Designing a minibinder against a Bacillota galactosyldiacylglycerol synthase

The target is a galactosyldiacylglycerol synthase from Bacillota, possibly just one domain of the protein. Its site is a mostly helical surface, rich in valine, leucine and isoleucine, with charged and polar residues among them.

Target sequence: MAIKKLITYEERSIYMTDILILTASFGMGHKSVSNALKEQIEEEYKNAKVDIEDFLEIVNPKVKAVSSKVYSELTESYPLVYNTLYDIKANYKNNIIDNVISNLFYKKLHEYLEIEKPKIIISTFPLCSGIVAKVKEEYNYDVNLITVITDVVDSWEWIYEGTNMYLVPTDEIKYKLIGKGVDKKIILVTGIPVKKRFMNKNIFSVRQKNTILIVLSGIDHISKDLLDKLNEYNDYKIKIVTGRNEKLYKKLSDLQYSNIEVYGFVNNLNEMMDESVYIVTKPGGVTIFEAINKELPLIVLNSNIGQEKGNIEFIKKNKIGIVIEDLENLPLILNYNINNSDIIKYYNNNIKKMKKSLNYNHLSIDSVIHEVI

The starting binder has 70 residues and meets the site with two helices and nearby loop residues: DDDDDDDDYDEAFYILKQLVEIIKEALKRLSPDEQKPVIKPLSDFIVFLFKEFFGDVDIEEILELFKKVL

Co-folded model of the target and the binder:
Amino acid sequence: MAIKKLITYEERSIYMTDILILTASFGMGHKSVSNALKEQIEEEYKNAKVDIEDFLEIVNPKVKAVSSKVYSELTESYPLVYNTLYDIKANYKNNIIDNVISNLFYKKLHEYLEIEKPKIIISTFPLCSGIVAKVKEEYNYDVNLITVITDVVDSWEWIYEGTNMYLVPTDEIKYKLIGKGVDKKIILVTGIPVKKRFMNKNIFSVRQKNTILIVLSGIDHISKDLLDKLNEYNDYKIKIVTGRNEKLYKKLSDLQYSNIEVYGFVNNLNEMMDESVYIVTKPGGVTIFEAINKELPLIVLNSNIGQEKGNIEFIKKNKIGIVIEDLENLPLILNYNINNSDIIKYYNNNIKKMKKSLNYNHLSIDSVIHEVI
Amino acid sequence: DDDDDDDDYDEAFYILKQLVEIIKEALKRLSPDEQKPVIKPLSDFIVFLFKEFFGDVDIEEILELFKKVL
Repeated sequence: MAIKKLITYEERSIYMTDILILTASFGMGHKSVSNALKEQIEEEYKNAKVDIEDFLEIVNPKVKAVSSKVYSELTESYPLVYNTLYDIKANYKNNIIDNVISNLFYKKLHEYLEIEKPKIIISTFPLCSGIVAKVKEEYNYDVNLITVITDVVDSWEWIYEGTNMYLVPTDEIKYKLIGKGVDKKIILVTGIPVKKRFMNKNIFSVRQKNTILIVLSGIDHISKDLLDKLNEYNDYKIKIVTGRNEKLYKKLSDLQYSNIEVYGFVNNLNEMMDESVYIVTKPGGVTIFEAINKELPLIVLNSNIGQEKGNIEFIKKNKIGIVIEDLENLPLILNYNINNSDIIKYYNNNIKKMKKSLNYNHLSIDSVIHEVI
Repeated sequence: DDDDDDDDYDEAFYILKQLVEIIKEALKRLSPDEQKPVIKPLSDFIVFLFKEFFGDVDIEEILELFKKVL
């Protein structure tokens, strides 16, 4: 239902699609990658019919609603349970969880595909790859499956024999997939897809480089004591983006700090990144690659959520940002940077090297689509 | 066809057995205090899924056995 406005002139039950992007609504990252891919494809192939679908909406909308609540509760209240399930899916080929889940969904997905008959399925969610692979095997269903890995991981949950092409974030992930038996000829290193407005730094920005951008998406609390300390740092302009958390937006806006600007949902995060010295955020895969493309050093909250561990290790290994355990640590990090500008330069140089490495090995989704269509 | 109901029942039993194994594996990694608050919500979710996917099949006996195992 959420994508219907992008494709609403046509009823889905009676029209075919060329490219089906199959995703899930667990967190924001998978849909963000899906939207970036749709943008890239539609720019190059203006006549292609590209649909983004949540696989649970296809199978059973009631299951989607309940599963979204369960996901939120597991990740927020029972992270040990979530991580136990993730560890099983990540560390074991043909794990029992993916097998059971695919057995519930594959028949219903097949019924949908027999109506829509896409030439290409692009999966931005691990279970979508697994269910499509099962449909291909059980029904000898002829479709090209492209799997787009949306975090810096090589988890087994992404890897299926029925996959025709993998788009992976880094060379290291490519080598790990090869080590797991994936043919190197079907692995393309693309980074994590981002929208076009994030792909290059705008060097003509007139904003000061002393801006700290704090993105609170997925964070529902920030202490007044922390805000008071941040407001006292005259060397930094603080911009806080609360996203869709309207309660937090109002709460923070009512405090009326002189050195802190509070924003709700924004359409220009790319421009705010151009004006910033650091971005402070949760370690989402898309956000990390948006920051890399903007040459913007990261300060990320450490995470014990399964797939985010891979994103954290990527940041640490490539030295493209600082990992903190708690937002309360932020004043210490900022104070240290006031006294040592070489640290900002160090991370910025490492990001530039990372961006150059990705550009050198750049493969566009266009070349993949052209070979299949 | 008379055989369709038996096939759906066997499929439901097979899938439920696998889900029970998943729940047991996850629970083994948790302390008793960590298990206690999640057992009922997990059981309720599994029952919900089965009613949504197998609601046309008489699976109440299977669901009752599942509840006893947990």

Every structure and every effect on binding here comes from computer prediction, not measurement. Each mutant is built on and compared with the template, meaning the best design so far. Edits are always to the binder, and residues mentioned with numbers from 59 upward belong to the target.

1. A26G is expected to make little difference. A26, in the binder's first helix, only grazes the target's T84 and L85. Glycine keeps a faint touch on T84, and binder L30 loses its contact with V81. The methyl group seems to contribute little in this setting. The starting design remains the template.

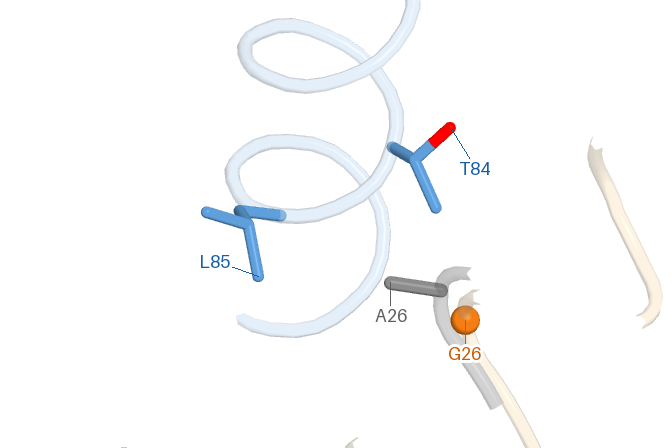
A26G beside T84 and L85, with the old side chain in gray, the new one in orange and target residues in blue. The close-ups each come from a single predicted structure, whose polar contacts are dashed; only those that persist from model to model count as bonds in the text.

2. With E25L, the change is expected to help. The glutamate in the first helix hardly reaches the target's I88, whereas leucine rests against it. Binder E21 also gains a contact with I96, and A26 settles against L85. An isoleucine offers a carboxylate nothing to pair with, so a nonpolar partner probably suits it better and seats this stretch of helix more closely. This mutant becomes the template.

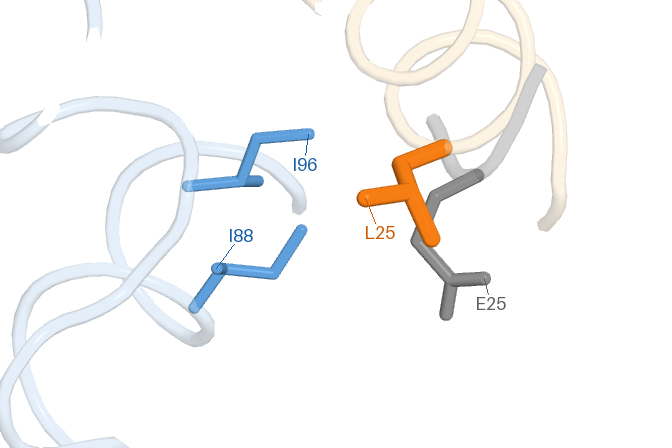
E25L with the target's I88 and I96.

3. I15W+Q18R+R29T is expected to hurt badly. In the template's first helix, I15 brushes the target's V100, N103 and L104, and Q18 lies against I96 and V100. In the loop that follows, R29 contacts L80 and T84 and forms a salt bridge with D87. The mutant cannot be placed on the target with confidence, so there are no new contacts to read. Added bulk, a charge beside nonpolar residues or the missing arginine could each be responsible. The template stays.

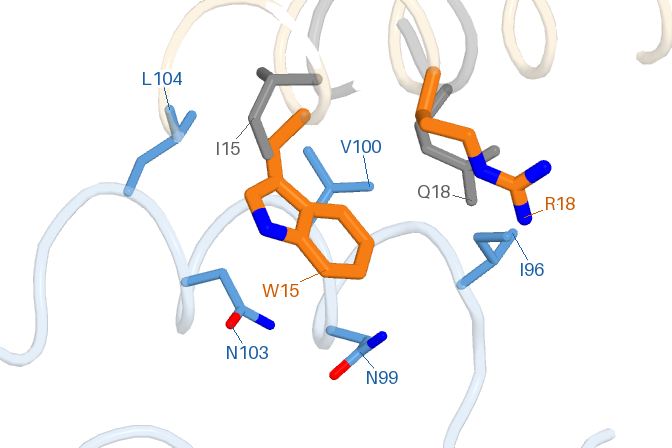
I15W and Q18R with the target's I96, N99, V100, N103 and L104.

4. I22V+A26Y+V38Y is expected to hurt, and the binder adopts a different pose. Position 22 in the first helix trades the target's V100 for I88 while keeping I96 and I97. Tyrosine at 26 meets T84 and I88 instead of L85, and tyrosine at 38, in the second helix, meets L80 instead of Y78. Two large rings replacing small side chains may force the shift, though no single edit can be blamed. None is kept.

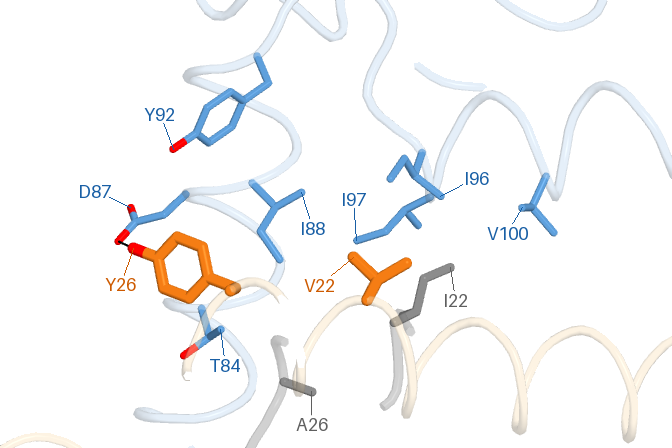
I22V and A26Y with the target's T84, D87, I88, Y92, I96, I97 and V100.

5. A26G, now on the template carrying L25, is expected to hurt a great deal. Here alanine sits against the target's L85, while glycine only skims V81 and T84. The binder also loses the contacts of E21 with I96 and I22 with V100, along with the salt bridge from R29 to D87. The same edit was neutral in mutant 1, which suggests that the methyl group matters once the helix is seated against L85. Alanine stays.

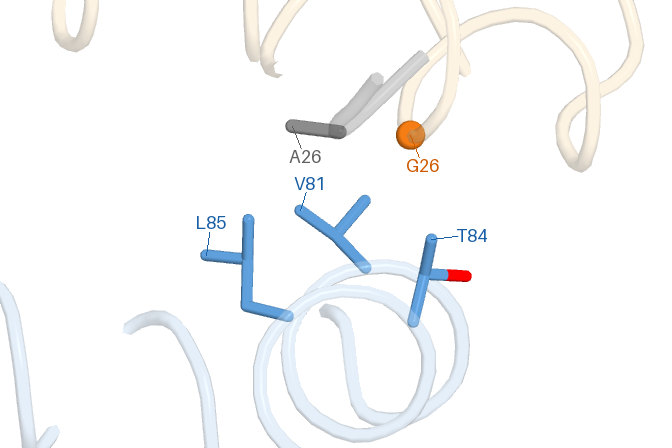
A26G with the target's V81, T84 and L85.

6. For R29L, the prediction is that it hurts severely. The loop arginine lies along the target's L80 and T84 and pairs with D87, but with leucine no reliable binding pose emerges. Leucine offers a nonpolar surface without arginine's reach or charge, so those are probably what this position needs. Losing R29 might also be enough to explain mutant 3. The template is unchanged.

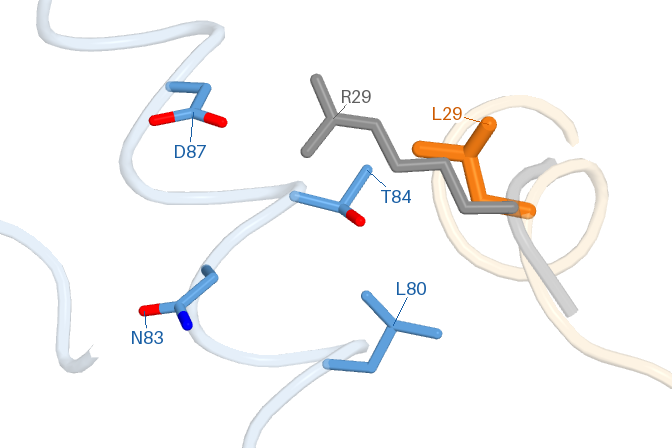
R29L with the target's L80, N83, T84 and D87.

7. L19F should leave binding about where it is. Leucine in the first helix contacts the target's V100, and phenylalanine keeps that contact while reaching L104. This nonpolar patch apparently accepts either side chain, and the extra contact brings no clear gain. The template keeps L19.

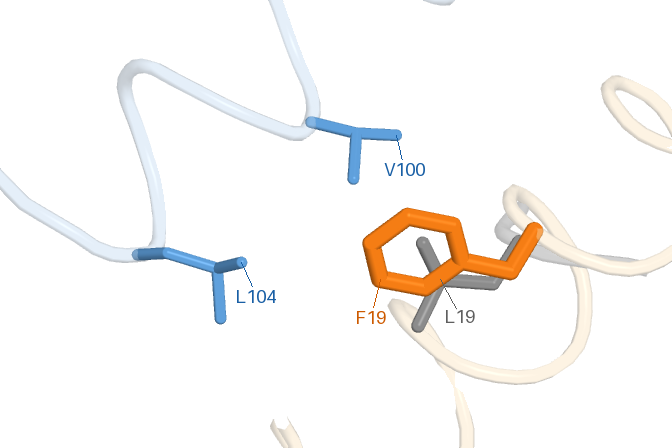
L19F with the target's V100 and L104.

8. F53M is expected neither to help nor to hurt. At the end of the second helix, phenylalanine touches the target's V59, V63, L104 and F105. Methionine keeps all but V63, and binder L49 picks up L104. A large, flexible nonpolar side chain seems able to stand in for the ring. The edit is not carried forward.

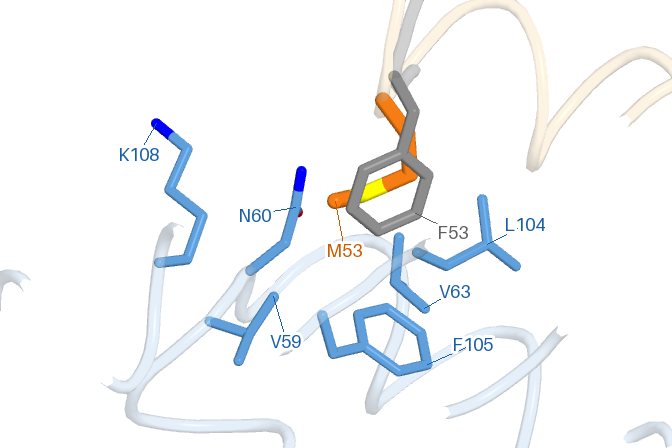
F53M with the target's V59, N60, V63, L104, F105 and K108.

9. L25H+R29D+L30K is expected to hurt heavily. Histidine at 25 gives up the target's I88 and merely grazes Y92. Aspartate at 29 holds no lasting contact, and lysine at 30 just brushes L80, where leucine lay against L80 and V81. Binder I15 gains V100, but E21, I22 and A26 lose I96, V100 and L85 respectively. Polar groups replace two nonpolar contacts and a negative charge replaces the partner of D87, all plausible costs that cannot be separated here. The template stands.

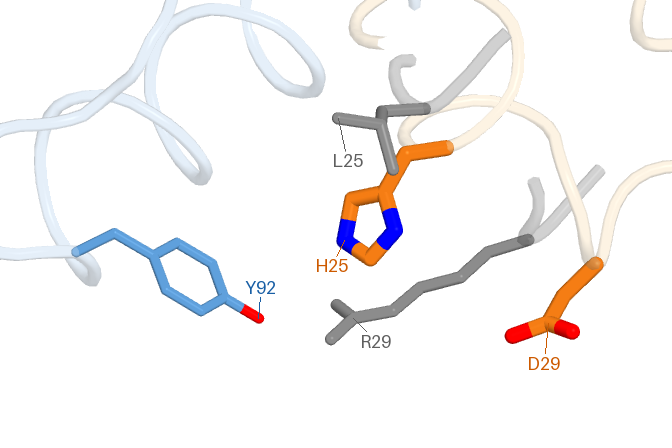
R29D and L25H with the target's Y92, the old binder laid onto the new pose.

10. From Q18M, no real change is expected. Glutamine and methionine both reach from the first helix to the target's I96 and V100. They are similar in length, and covering these residues may matter more than whether the tip is polar. Q18 is retained.

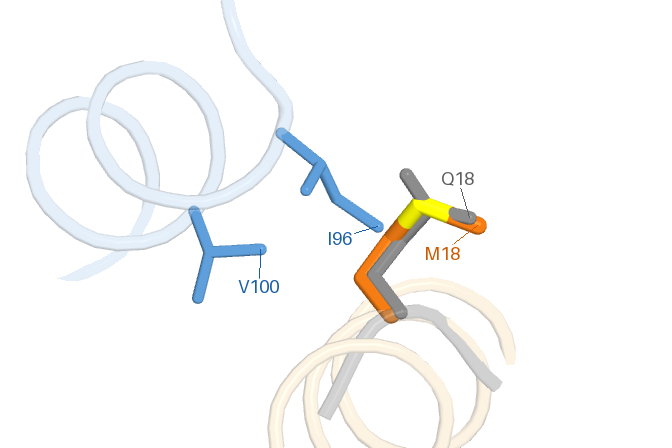
Q18M with the target's I96 and V100.

11. D5K+L19F+P41L is expected to help. Position 5 has no persistent target contact with either side chain, and position 19 stays against V100. The main difference is in the second helix, where proline at 41 had no stable partner and leucine meets the target's E73, L74 and Y78. Binder L49 gains L104, while R29 loses T84 and F53 loses V63.

Leucine covers new surface and suits a helix better than proline, and L19F alone was neutral, so P41L is the likeliest contributor. It was not tried alone, however, and an effect of D5K cannot be excluded. All three edits enter the template.

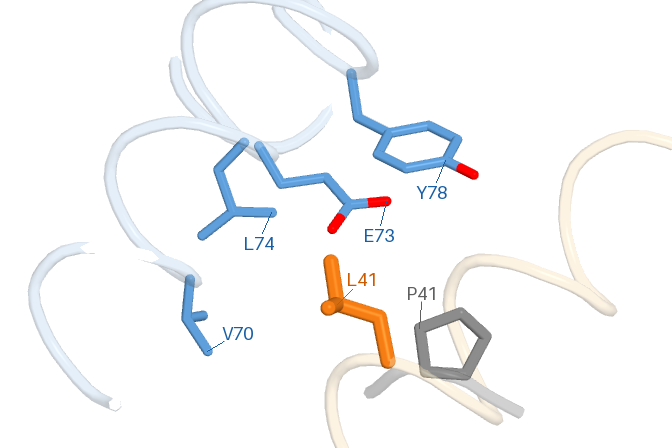
P41L with the target's V70, E73, L74 and Y78.

12. F50M is an edit that is expected to help. Neither side chain at this position in the second helix keeps a regular contact with the target, and the only change is that binder F54 loses L104. The contacts do not explain the gain, although a change in the binder's own packing is possible. This mutant takes over as the template.

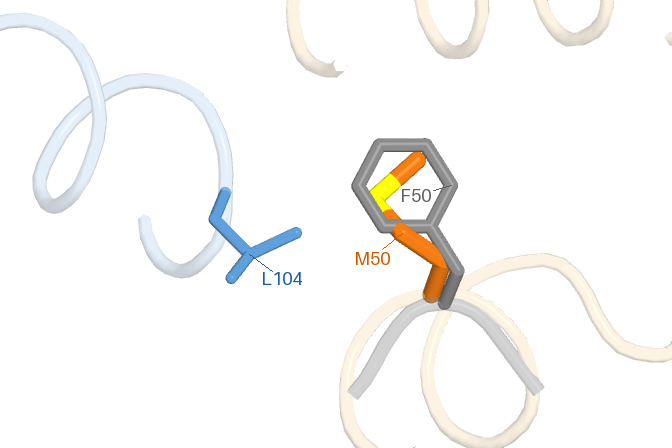
F50M with the target's L104.

13. Together, I22F+A26I+F45A are expected to hurt. Phenylalanine at 22 keeps the target's I97 and gains L85, but loses I96 and V100. Isoleucine at 26 still meets L85. In the second helix, F45 covered V66, S67 and V70, whereas alanine scarcely reaches the two valines.

Binder E11 gains contact with K107, Q18 forms a hydrogen bond to N103, and R29 regains T84. However, R29 and L30 both lose L80, and the D87 salt bridge breaks. Crowding along the first helix and a gap under the second could both contribute. The template is kept.

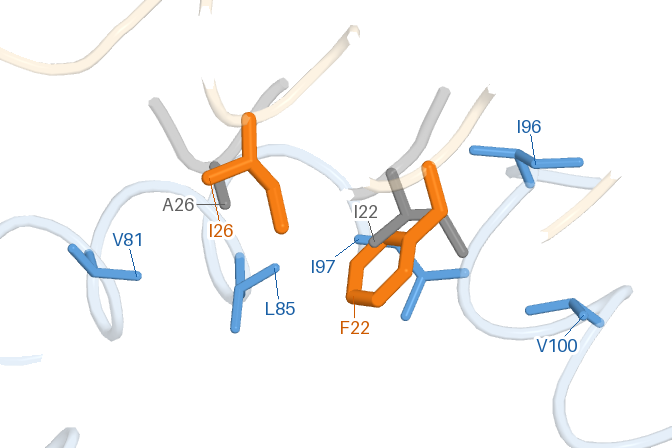
I22F and A26I with the target's V81, L85, I96, I97 and V100.

The best design overall is mutant 12, carrying D5K+L19F+E25L+P41L+F50M. It is predicted to bind far better than the starting design, with a confidently modelled interface.

Final sequence: DDDDKDDDYDEAFYILKQFVEIIKLALKRLSPDEQKPVIKLLSDFIVFLMKEFFGDVDIEEILELFKKVL

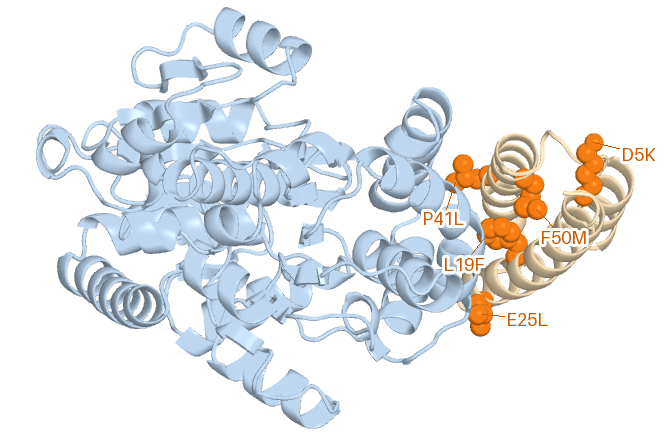
The final complex, with the target in pale blue, the binder in pale orange and side chains that differ from the start as orange spheres.

For this target, the predictions favor broad nonpolar coverage supported by a few charge pairs. On the binder's first helix, that means I22 against the target's I96, I97 and V100, leucine at 25 against I88, and alanine at 26 against L85. Position 18 accepts glutamine or methionine, and 19 accepts leucine or phenylalanine. In the loop, the favored residues are arginine at 29, reaching D87, and L30 against L80 and V81.

On the second helix, P37, V38, L41 and L42 cover the area around the target's L74 and Y78, while F45 and F48 span the stretch from K62 to V70. L49 meets L104, and phenylalanine or methionine at 53 serves V59, L104 and F105. Methionine is favored over phenylalanine at 50 for unclear reasons. Binder E11 and E52 pair with K107 and K62, though neither was varied.

The predictions argue most clearly against replacing R29, and against glycine at 26 once L25 is present. Bulky residues at 22, 26 or 38, polar replacements for L25 and L30, and shrinking F45 also deserve caution, but that evidence comes from combined edits.